Researcher: A phenylalanine on a loop of our target, a Streptomyces amidase, sits among side chains from two helices of an 89-residue minibinder.

Target: MGLLQCNPQSPPPAPGPHRFVLVHEEFEGRSFDDERYEGLRANPPDGCRPIDGVCFALGCERPGPTMLDAIAETLAEIRREHGLVMNSLGIEPKEWMDDGKDGFGAQIVAHLLLMARYRAASLGYGRAELVRLLDATGV

Starting binder: NEEVVKRIYNFSQNSKKRLYEIARNGGSPESVREVLEDIVEEAVELLKELIEEHGDVDVIEVTKLLAYSLSSILPLALKVIDYIERKER

Backbone model:
Amino acid sequence: MGLLQCNPQSPPPAPGPHRFVLVHEEFEGRSFDDERYEGLRANPPDGCRPIDGVCFALGCERPGPTMLDAIAETLAEIRREHGLVMNSLGIEPKEWMDDGKDGFGAQIVAHLLLMARYRAASLGYGRAELVRLLDATGV
Amino acid sequence: NEEVVKRIYNFSQNSKKRLYEIARNGGSPESVREVLEDIVEEAVELLKELIEEHGDVDVIEVTKLLAYSLSSILPLALKVIDYIERKER
Repeated sequence: MGLLQCNPQSPPPAPGPHRFVLVHEEFEGRSFDDERYEGLRANPPDGCRPIDGVCFALGCERPGPTMLDAIAETLAEIRREHGLVMNSLGIEPKEWMDDGKDGFGAQIVAHLLLMARYRAASLGYGRAELVRLLDATGV
Repeated sequence: NEEVVKRIYNFSQNSKKRLYEIARNGGSPESVREVLEDIVEEAVELLKELIEEHGDVDVIEVTKLLAYSLSSILPLALKVIDYIERKER
């Protein structure tokens, strides 16, 4: 798409916001109203809103240089501020038509990594094994 | 095409919801297999319907979107099976 440029006197637009849905995929216990989510319902990260789904979820619009950075920073903030690990990803409908670096494909990458993390933990693999595998591919 | 994206999105969300419900309601590995078979059949039918209804739709793009949806759904099925097996042991 052609650049309808910013005013020449202003800085370039910052990256983002990136849109994604974080999900707390847990099968035991109650859903949205569970007390473990009370803090997150009351004080979600900026740009995030709770979603009452089958599993507790957050609809997010977050800044960052890339989709993966935005997701990672949001996960880290939630873990730090609320002690909760959002362990899965939903897919935002608007991003489904965006096949660029920070669109639908990036959400799939993030989701597959979270699922790989789950499987690795189940098998007793840690961070070191996963990093070694990725390093071996030259990425 | 906005309608194509919406149809595939709804398929994805409904498929995940069915798998979540098996886990939450104490289902069996047989229930997961049955739902997974239904999901695959529904994906094939959805592809046919979208191509037929939207004759100018890029078949490659629709197939790519549906394949990405399945890459989101299939790992969940494995997670649900793991969960059921842990509960039975």

How do they meet?

Modeller: Binder helices 1 and 3 surround that residue, target F27, and extend across a hydrophobic patch including target W96, F104 and I108. All structures and effects on binding here are computed predictions, not measurements. Each step mutates the current lead, the best binder so far, and is judged against it.

Researcher: What do R24L and D82E do?

Modeller: R24, on helix 1, lies against target F27 and hydrogen-bonds to the backbone of E26, F27 and V54. D82, on helix 3, forms a salt bridge with target R119. Predicted affinity decreases, and no reliable complex emerges. Leucine's side chain cannot hydrogen-bond, which may contribute.

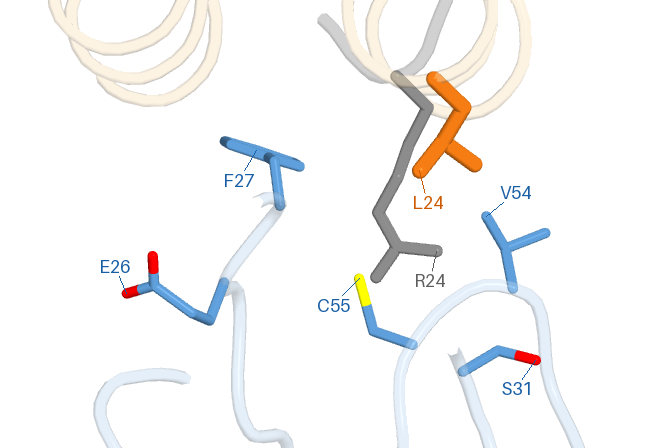
R24L beside target E26, F27 and V54, with the old side chain gray, the new orange and target residues blue. The close-ups each come from a single predicted structure, whose polar contacts are dashed; some don't hold up in repeat predictions, and the text doesn't count them.

Researcher: And Y20W, K79A and Y83E?

Modeller: All three original residues touch target F27, and Y20 and K79 also bond to target E25. Predicted affinity decreases, leaving the binder's placement uncertain. Removing a positive charge and adding a negative one probably suits this acidic loop poorly.

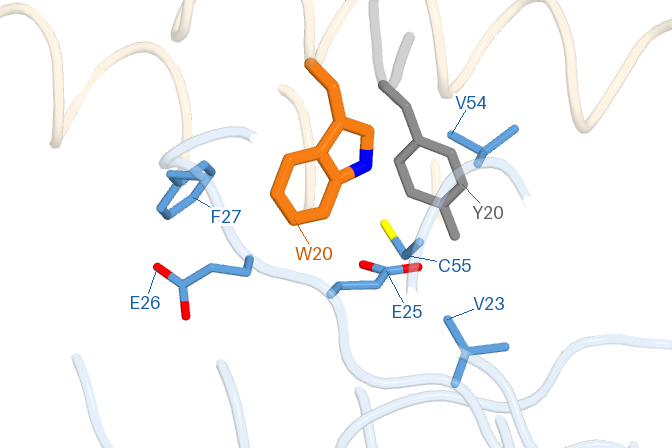
Y20W with target E25, F27, V54 and C55.

Researcher: What about V59P and S72Q, on helix 3?

Modeller: V59 has no lasting target contact, while S72 grazes target I108 and H111. Predicted affinity increases, making this the current lead. Q72 meets target I91 and H111 and hydrogen-bonds to the backbone of L89 and G90, so its longer reach plausibly helps.

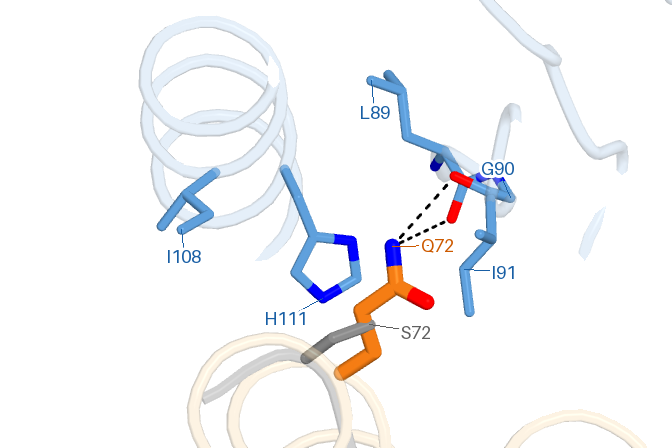
S72Q among target L89, G90, I91 and H111.

Researcher: How do R24E and Y68H fare?

Modeller: R24 bonds to the target backbone, and Y68, on helix 3, rests on target W96, F104 and I108. The pair decreases predicted affinity. The binder sits differently, with neither new residue keeping contact. Glutamate may be repelled by the acidic loop, and histidine offers less hydrophobic surface.

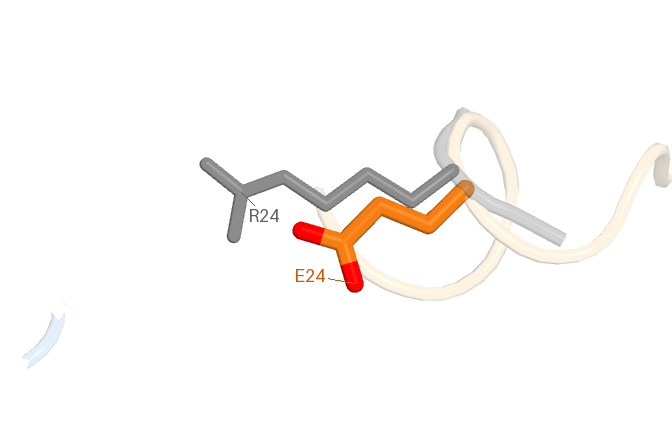
R24E, with the old binder laid onto the new pose and no target residue near enough to draw.

Researcher: What follows from S12V and L65M?

Modeller: S12, on helix 1, skims target I91 and W96, while L65, on helix 3, contacts target W96 and M97. Predicted affinity increases, and both mutations are kept. V12 settles against I91, and M65 retains leucine's partners. Better hydrophobic packing may outweigh Q72's lost bond to target G90.

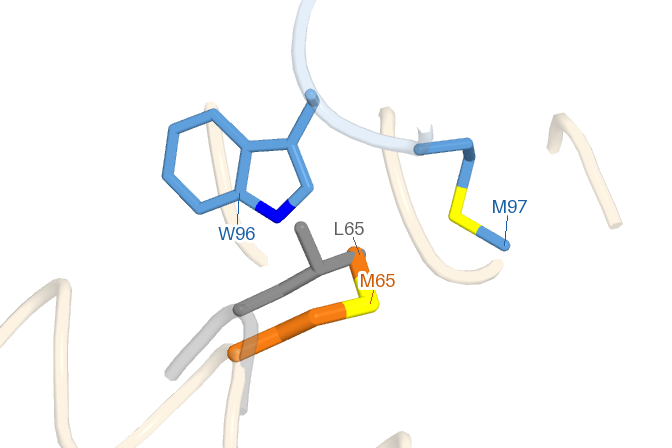
L65M beside target W96 and M97.

Researcher: And Y68F with K79R?

Modeller: Y68 touches target F104 and I108. K79, on helix 3, bonds to both the carboxylate and backbone of target E25. Predicted affinity decreases sharply. F68 keeps its partners and R79 keeps the salt bridge, but the backbone bond goes, as does M65's contact with target M97. These modest differences hardly explain so large a drop.

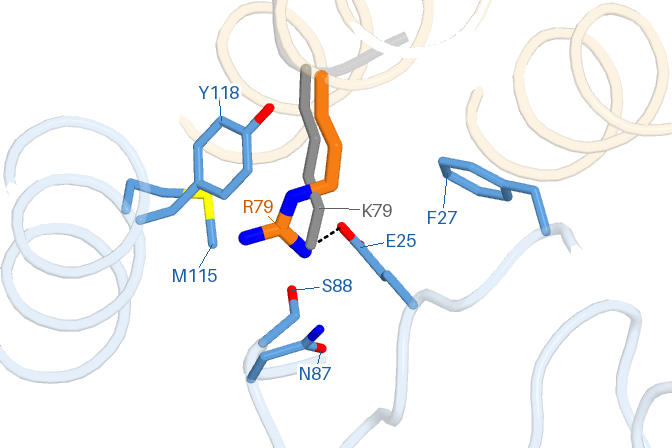
K79R with target E25, F27 and Y118.

Researcher: What happens with A23S, Y83Q and R86Y?

Modeller: A23 and Y83 flank target F27, Y83 also touches target E28, and R86 hydrogen-bonds to target Y118. There is a large decrease in predicted affinity. S23 and Q83 still reach F27, but those E28 and Y118 contacts disappear. More polar neighbours may suit F27's ring poorly.

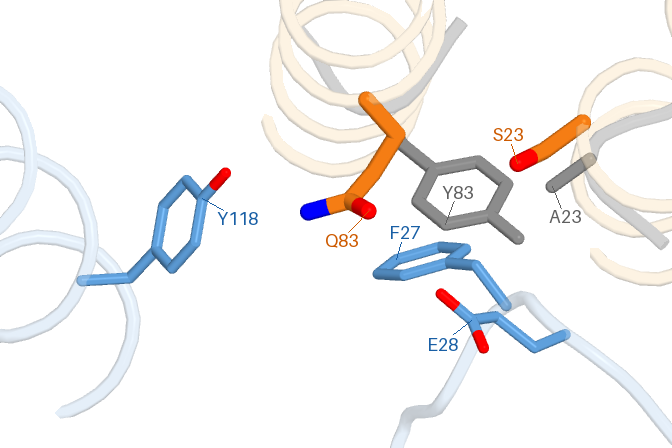
Y83Q and A23S with target F27, E28 and Y118.

Researcher: How about K16Y and K79L?

Modeller: K16, on helix 1, bonds to the backbone of target L89, and K79 pairs with target E25. Predicted affinity decreases steeply. Y16 only brushes the target, while L79 lies on target M115 and Y118. Losing both lysines' polar bonds is the likely cost.

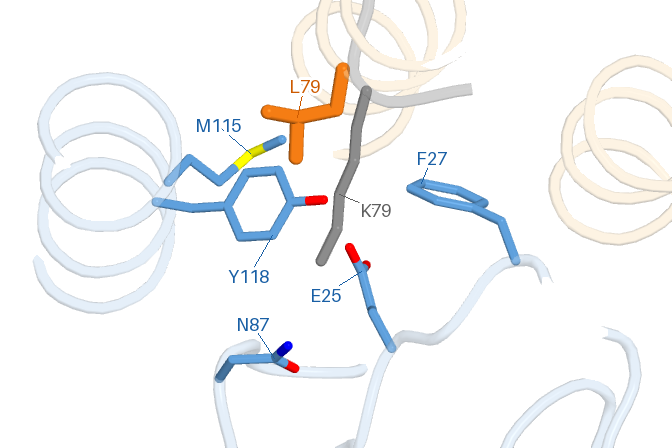
K79L with target E25, F27, M115 and Y118.

Researcher: What do R24V, P75E and R86E change?

Modeller: R24 holds the target backbone, P75 on helix 3 touches target M115, and R86 bonds to target Y118. This step decreases predicted affinity. V24 and E86 lose contact, and E75 hydrogen-bonds to target H111 but sits near target E25. Lost bonds and charge repulsion could both matter.

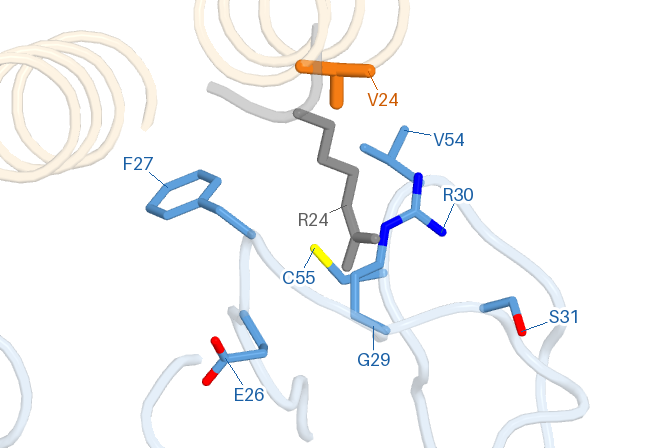
R24V beside target E26, F27, G29 and V54.

Researcher: And Y20V with K48E?

Modeller: Y20, on helix 1, hydrogen-bonds to target E25 and touches F27, V54 and C55. K48, on helix 2, is outside the interface. Predicted affinity increases, so both join the current lead. V20 keeps the hydrophobic partners, K79 gains target M115 while losing its E25 backbone bond, and E48 makes no steady contact. Tyrosine's hydrogen bond seems dispensable, though the source of the gain is unclear.

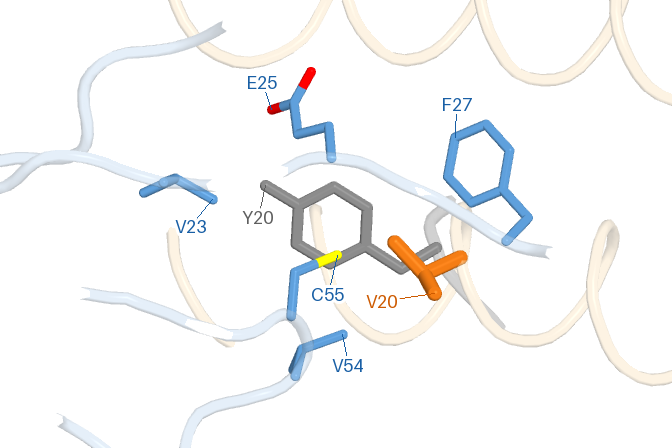
Y20V with target E25, F27, V54 and C55.

Researcher: What about A23S with Y68S?

Modeller: A23 contacts target F27, and Y68 covers target F104 and I108. Predicted affinity decreases greatly, with no dependable binding arrangement. Serine is probably too small to cover that hydrophobic patch, although A23S may share responsibility.

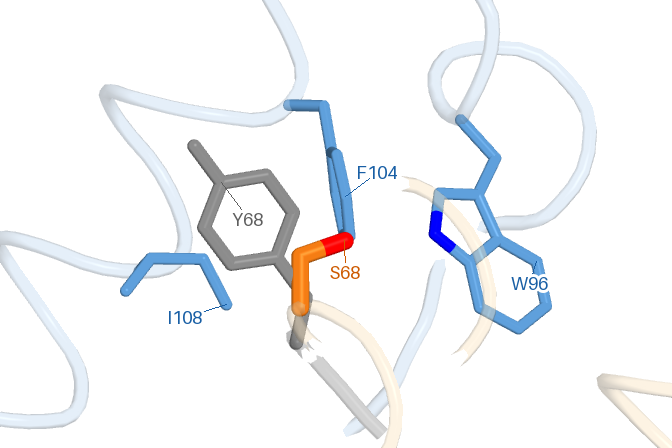
Y68S laid onto the earlier design's pose, with target W96, F104 and I108.

Researcher: And Y68F with P75V?

Modeller: Y68 again starts on target F104 and I108, and P75 on target M115. The result is a decrease in predicted affinity. Both replacements add contact with target H111, and F68 reaches target W96, but binder M65, K79 and Y83 each lose an interaction. Both Y68F variants fare worse, hinting that the hydroxyl matters, though neither isolates it.

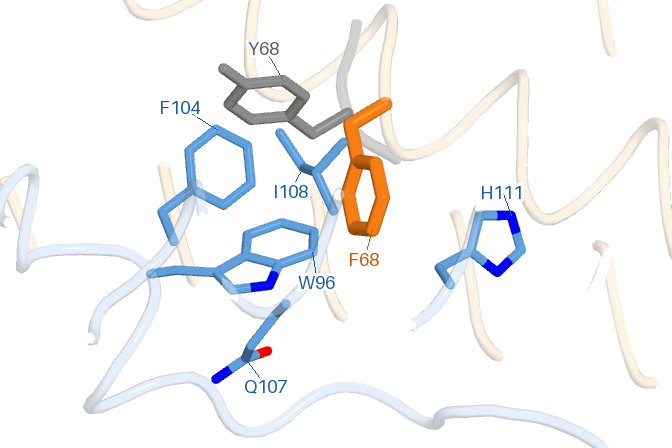
Y68F among target W96, F104, I108 and H111.

Researcher: How do S71L, P75M and R89Q fare?

Modeller: S71, on helix 3, grazes target I108 and H111, P75 touches target M115, and the binder's terminal R89 has no steady partner. Predicted affinity increases, and all three carry forward. L71 reaches target L112, while M75 spans H111, L112 and M115. Larger nonpolar side chains probably fill space along this target helix, and removing proline may steady the binder's own.

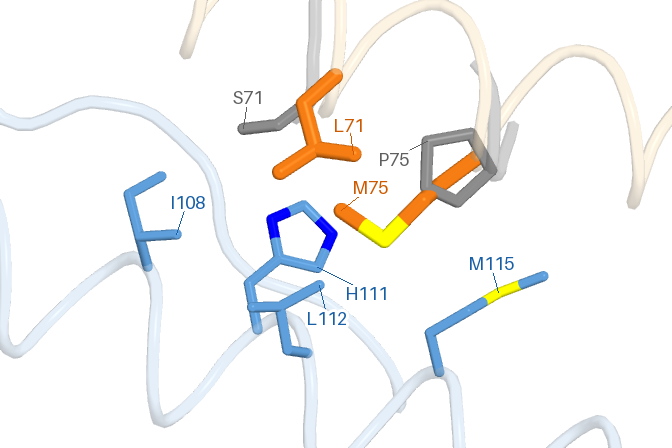
P75M and S71L against target I108, H111, L112 and M115.

Researcher: What comes of R24L with Y83W?

Modeller: Both original residues touch target F27. R24 also bonds to the backbone of target E26 and V54, and Y83 contacts target E28. Predicted affinity decreases. The replacements retain only F27, suggesting that hydrophobic contact alone cannot replace those other interactions.

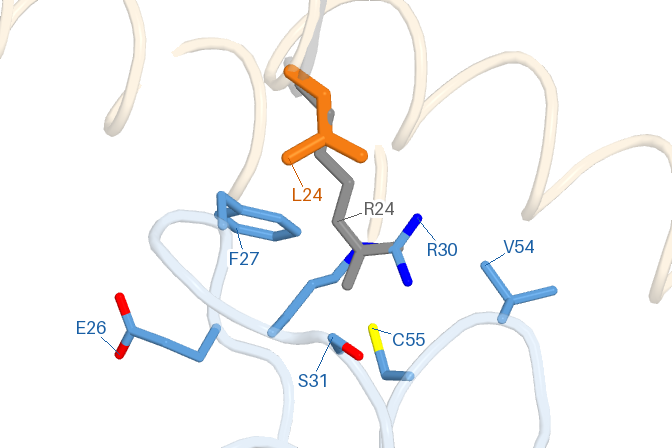
R24L with target E26, F27 and V54.

Researcher: And Q72D, L78I and R86N, along helix 3?

Modeller: Q72 touches target I91, I108 and H111, L78 meets target M115, and R86 now only skims target Y118. Predicted affinity is about unchanged, so the current lead stays. D72 keeps H111 but sits near the negative target E25, I78 and N86 contribute little contact, and D82 loses its salt bridge. The contacts don't explain this tolerance.

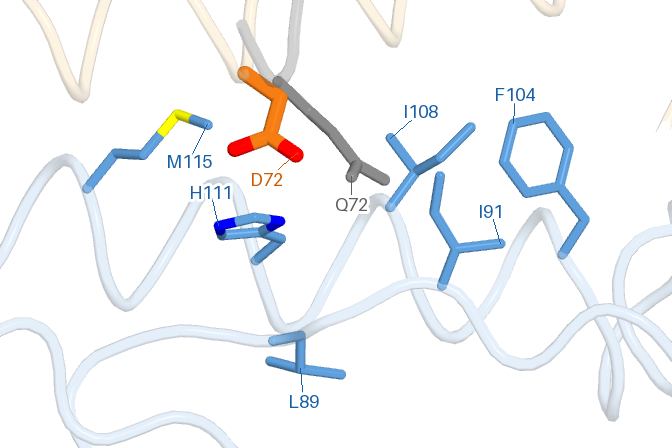
Q72D with target I91, I108 and H111.

Researcher: What about V5P and P29V?

Modeller: V5, early in helix 1, rests on target W96 and M97, while P29, on helix 2, lacks a target partner. Predicted affinity holds roughly level, and neither is kept. P5 touches target P93 and M97, and binder K64 gains a salt bridge with target D99, perhaps an even trade.

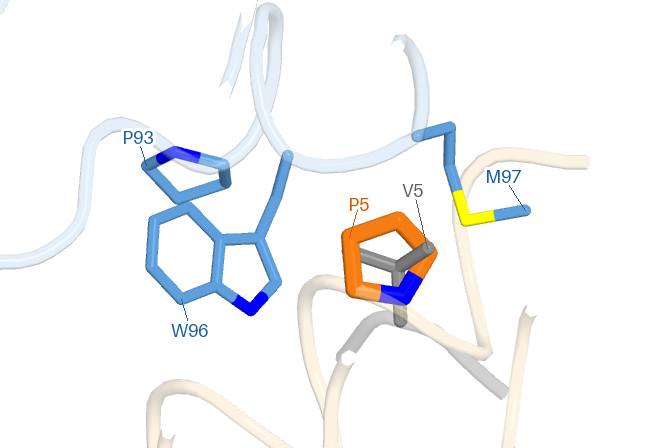
V5P beside target P93, W96 and M97.

Researcher: What do S31E, D38E and L78I do?

Modeller: Binder S31 and D38 lie on helix 2, off the interface, and L78 touches target M115. There is no clear change in predicted affinity, and the current lead stands. I78 keeps M115 and neither glutamate engages the target, which probably explains it.

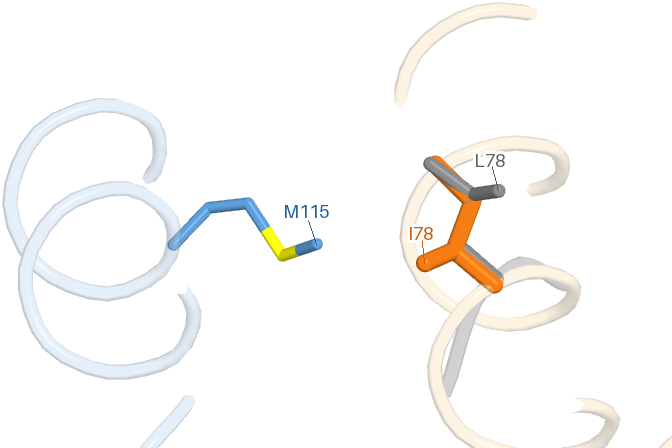
L78I beside target M115.

Researcher: And R24W with S69Y?

Modeller: R24 bonds to the backbone of target E26 and V54, and S69, on helix 3, brushes target W96. Predicted affinity decreases markedly. W24 spreads over target F27, G29, R30 and V54 without those bonds. Y69 meets target I91, which Q72 loses, and binder V5 and M65 leave target M97. The bulky rings may displace more useful contacts.

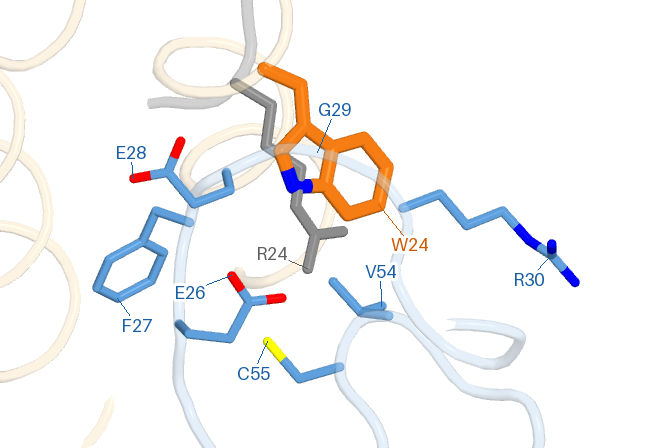
R24W with target E26, F27, G29, R30 and V54.

Researcher: Which design comes out best overall?

Modeller: The one carrying S12V, Y20V, K48E, V59P, L65M, S71L, Q72 in place of serine, P75M and R89Q. Its interface is confidently modelled, and its predicted affinity is far above the starting binder's.

Final binder: NEEVVKRIYNFVQNSKKRLVEIARNGGSPESVREVLEDIVEEAVELLEELIEEHGDVDPIEVTKMLAYSLLQILMLALKVIDYIERKEQ

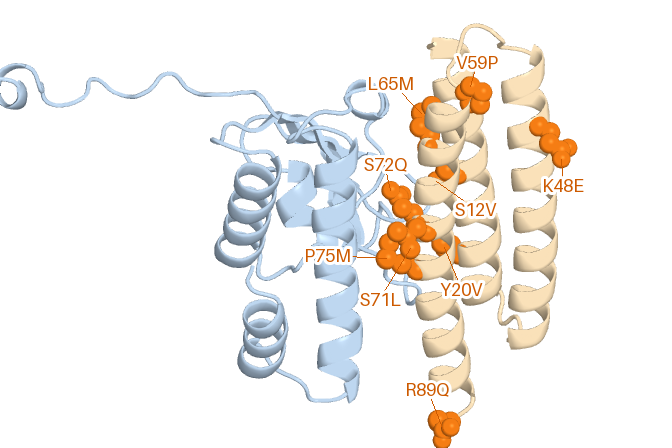
The final complex, with the target pale blue, the binder pale orange and side chains that differ from the start as orange spheres.

Researcher: What does this target want from a binder?

Modeller: Mutations always came in groups, so individual roles are inferred. The predictions favor enclosing target F27 with compact nonpolar residues at binder positions 20 and 23, alongside L76, V80 and Y83. They also favor positive side chains at this acidic loop: binder R24 for backbone hydrogen bonds and K79 for target E25. Every variant replacing either had lower predicted affinity.

Across the hydrophobic patch, they favor binder V12 on target I91, M65 on W96 and M97, Y68 on F104 and I108, and L71 and M75 along the target helix bearing L112 and M115. Binder Q72 fits, though aspartate appears tolerated, and positions 5, 78 and those varied on helix 2 seem permissive.

The predictions argue against polar replacements at binder positions 23 and 83, an acid at 24 or 75, losing Y68, and trading the bonds of R24 or K79 for hydrophobic bulk.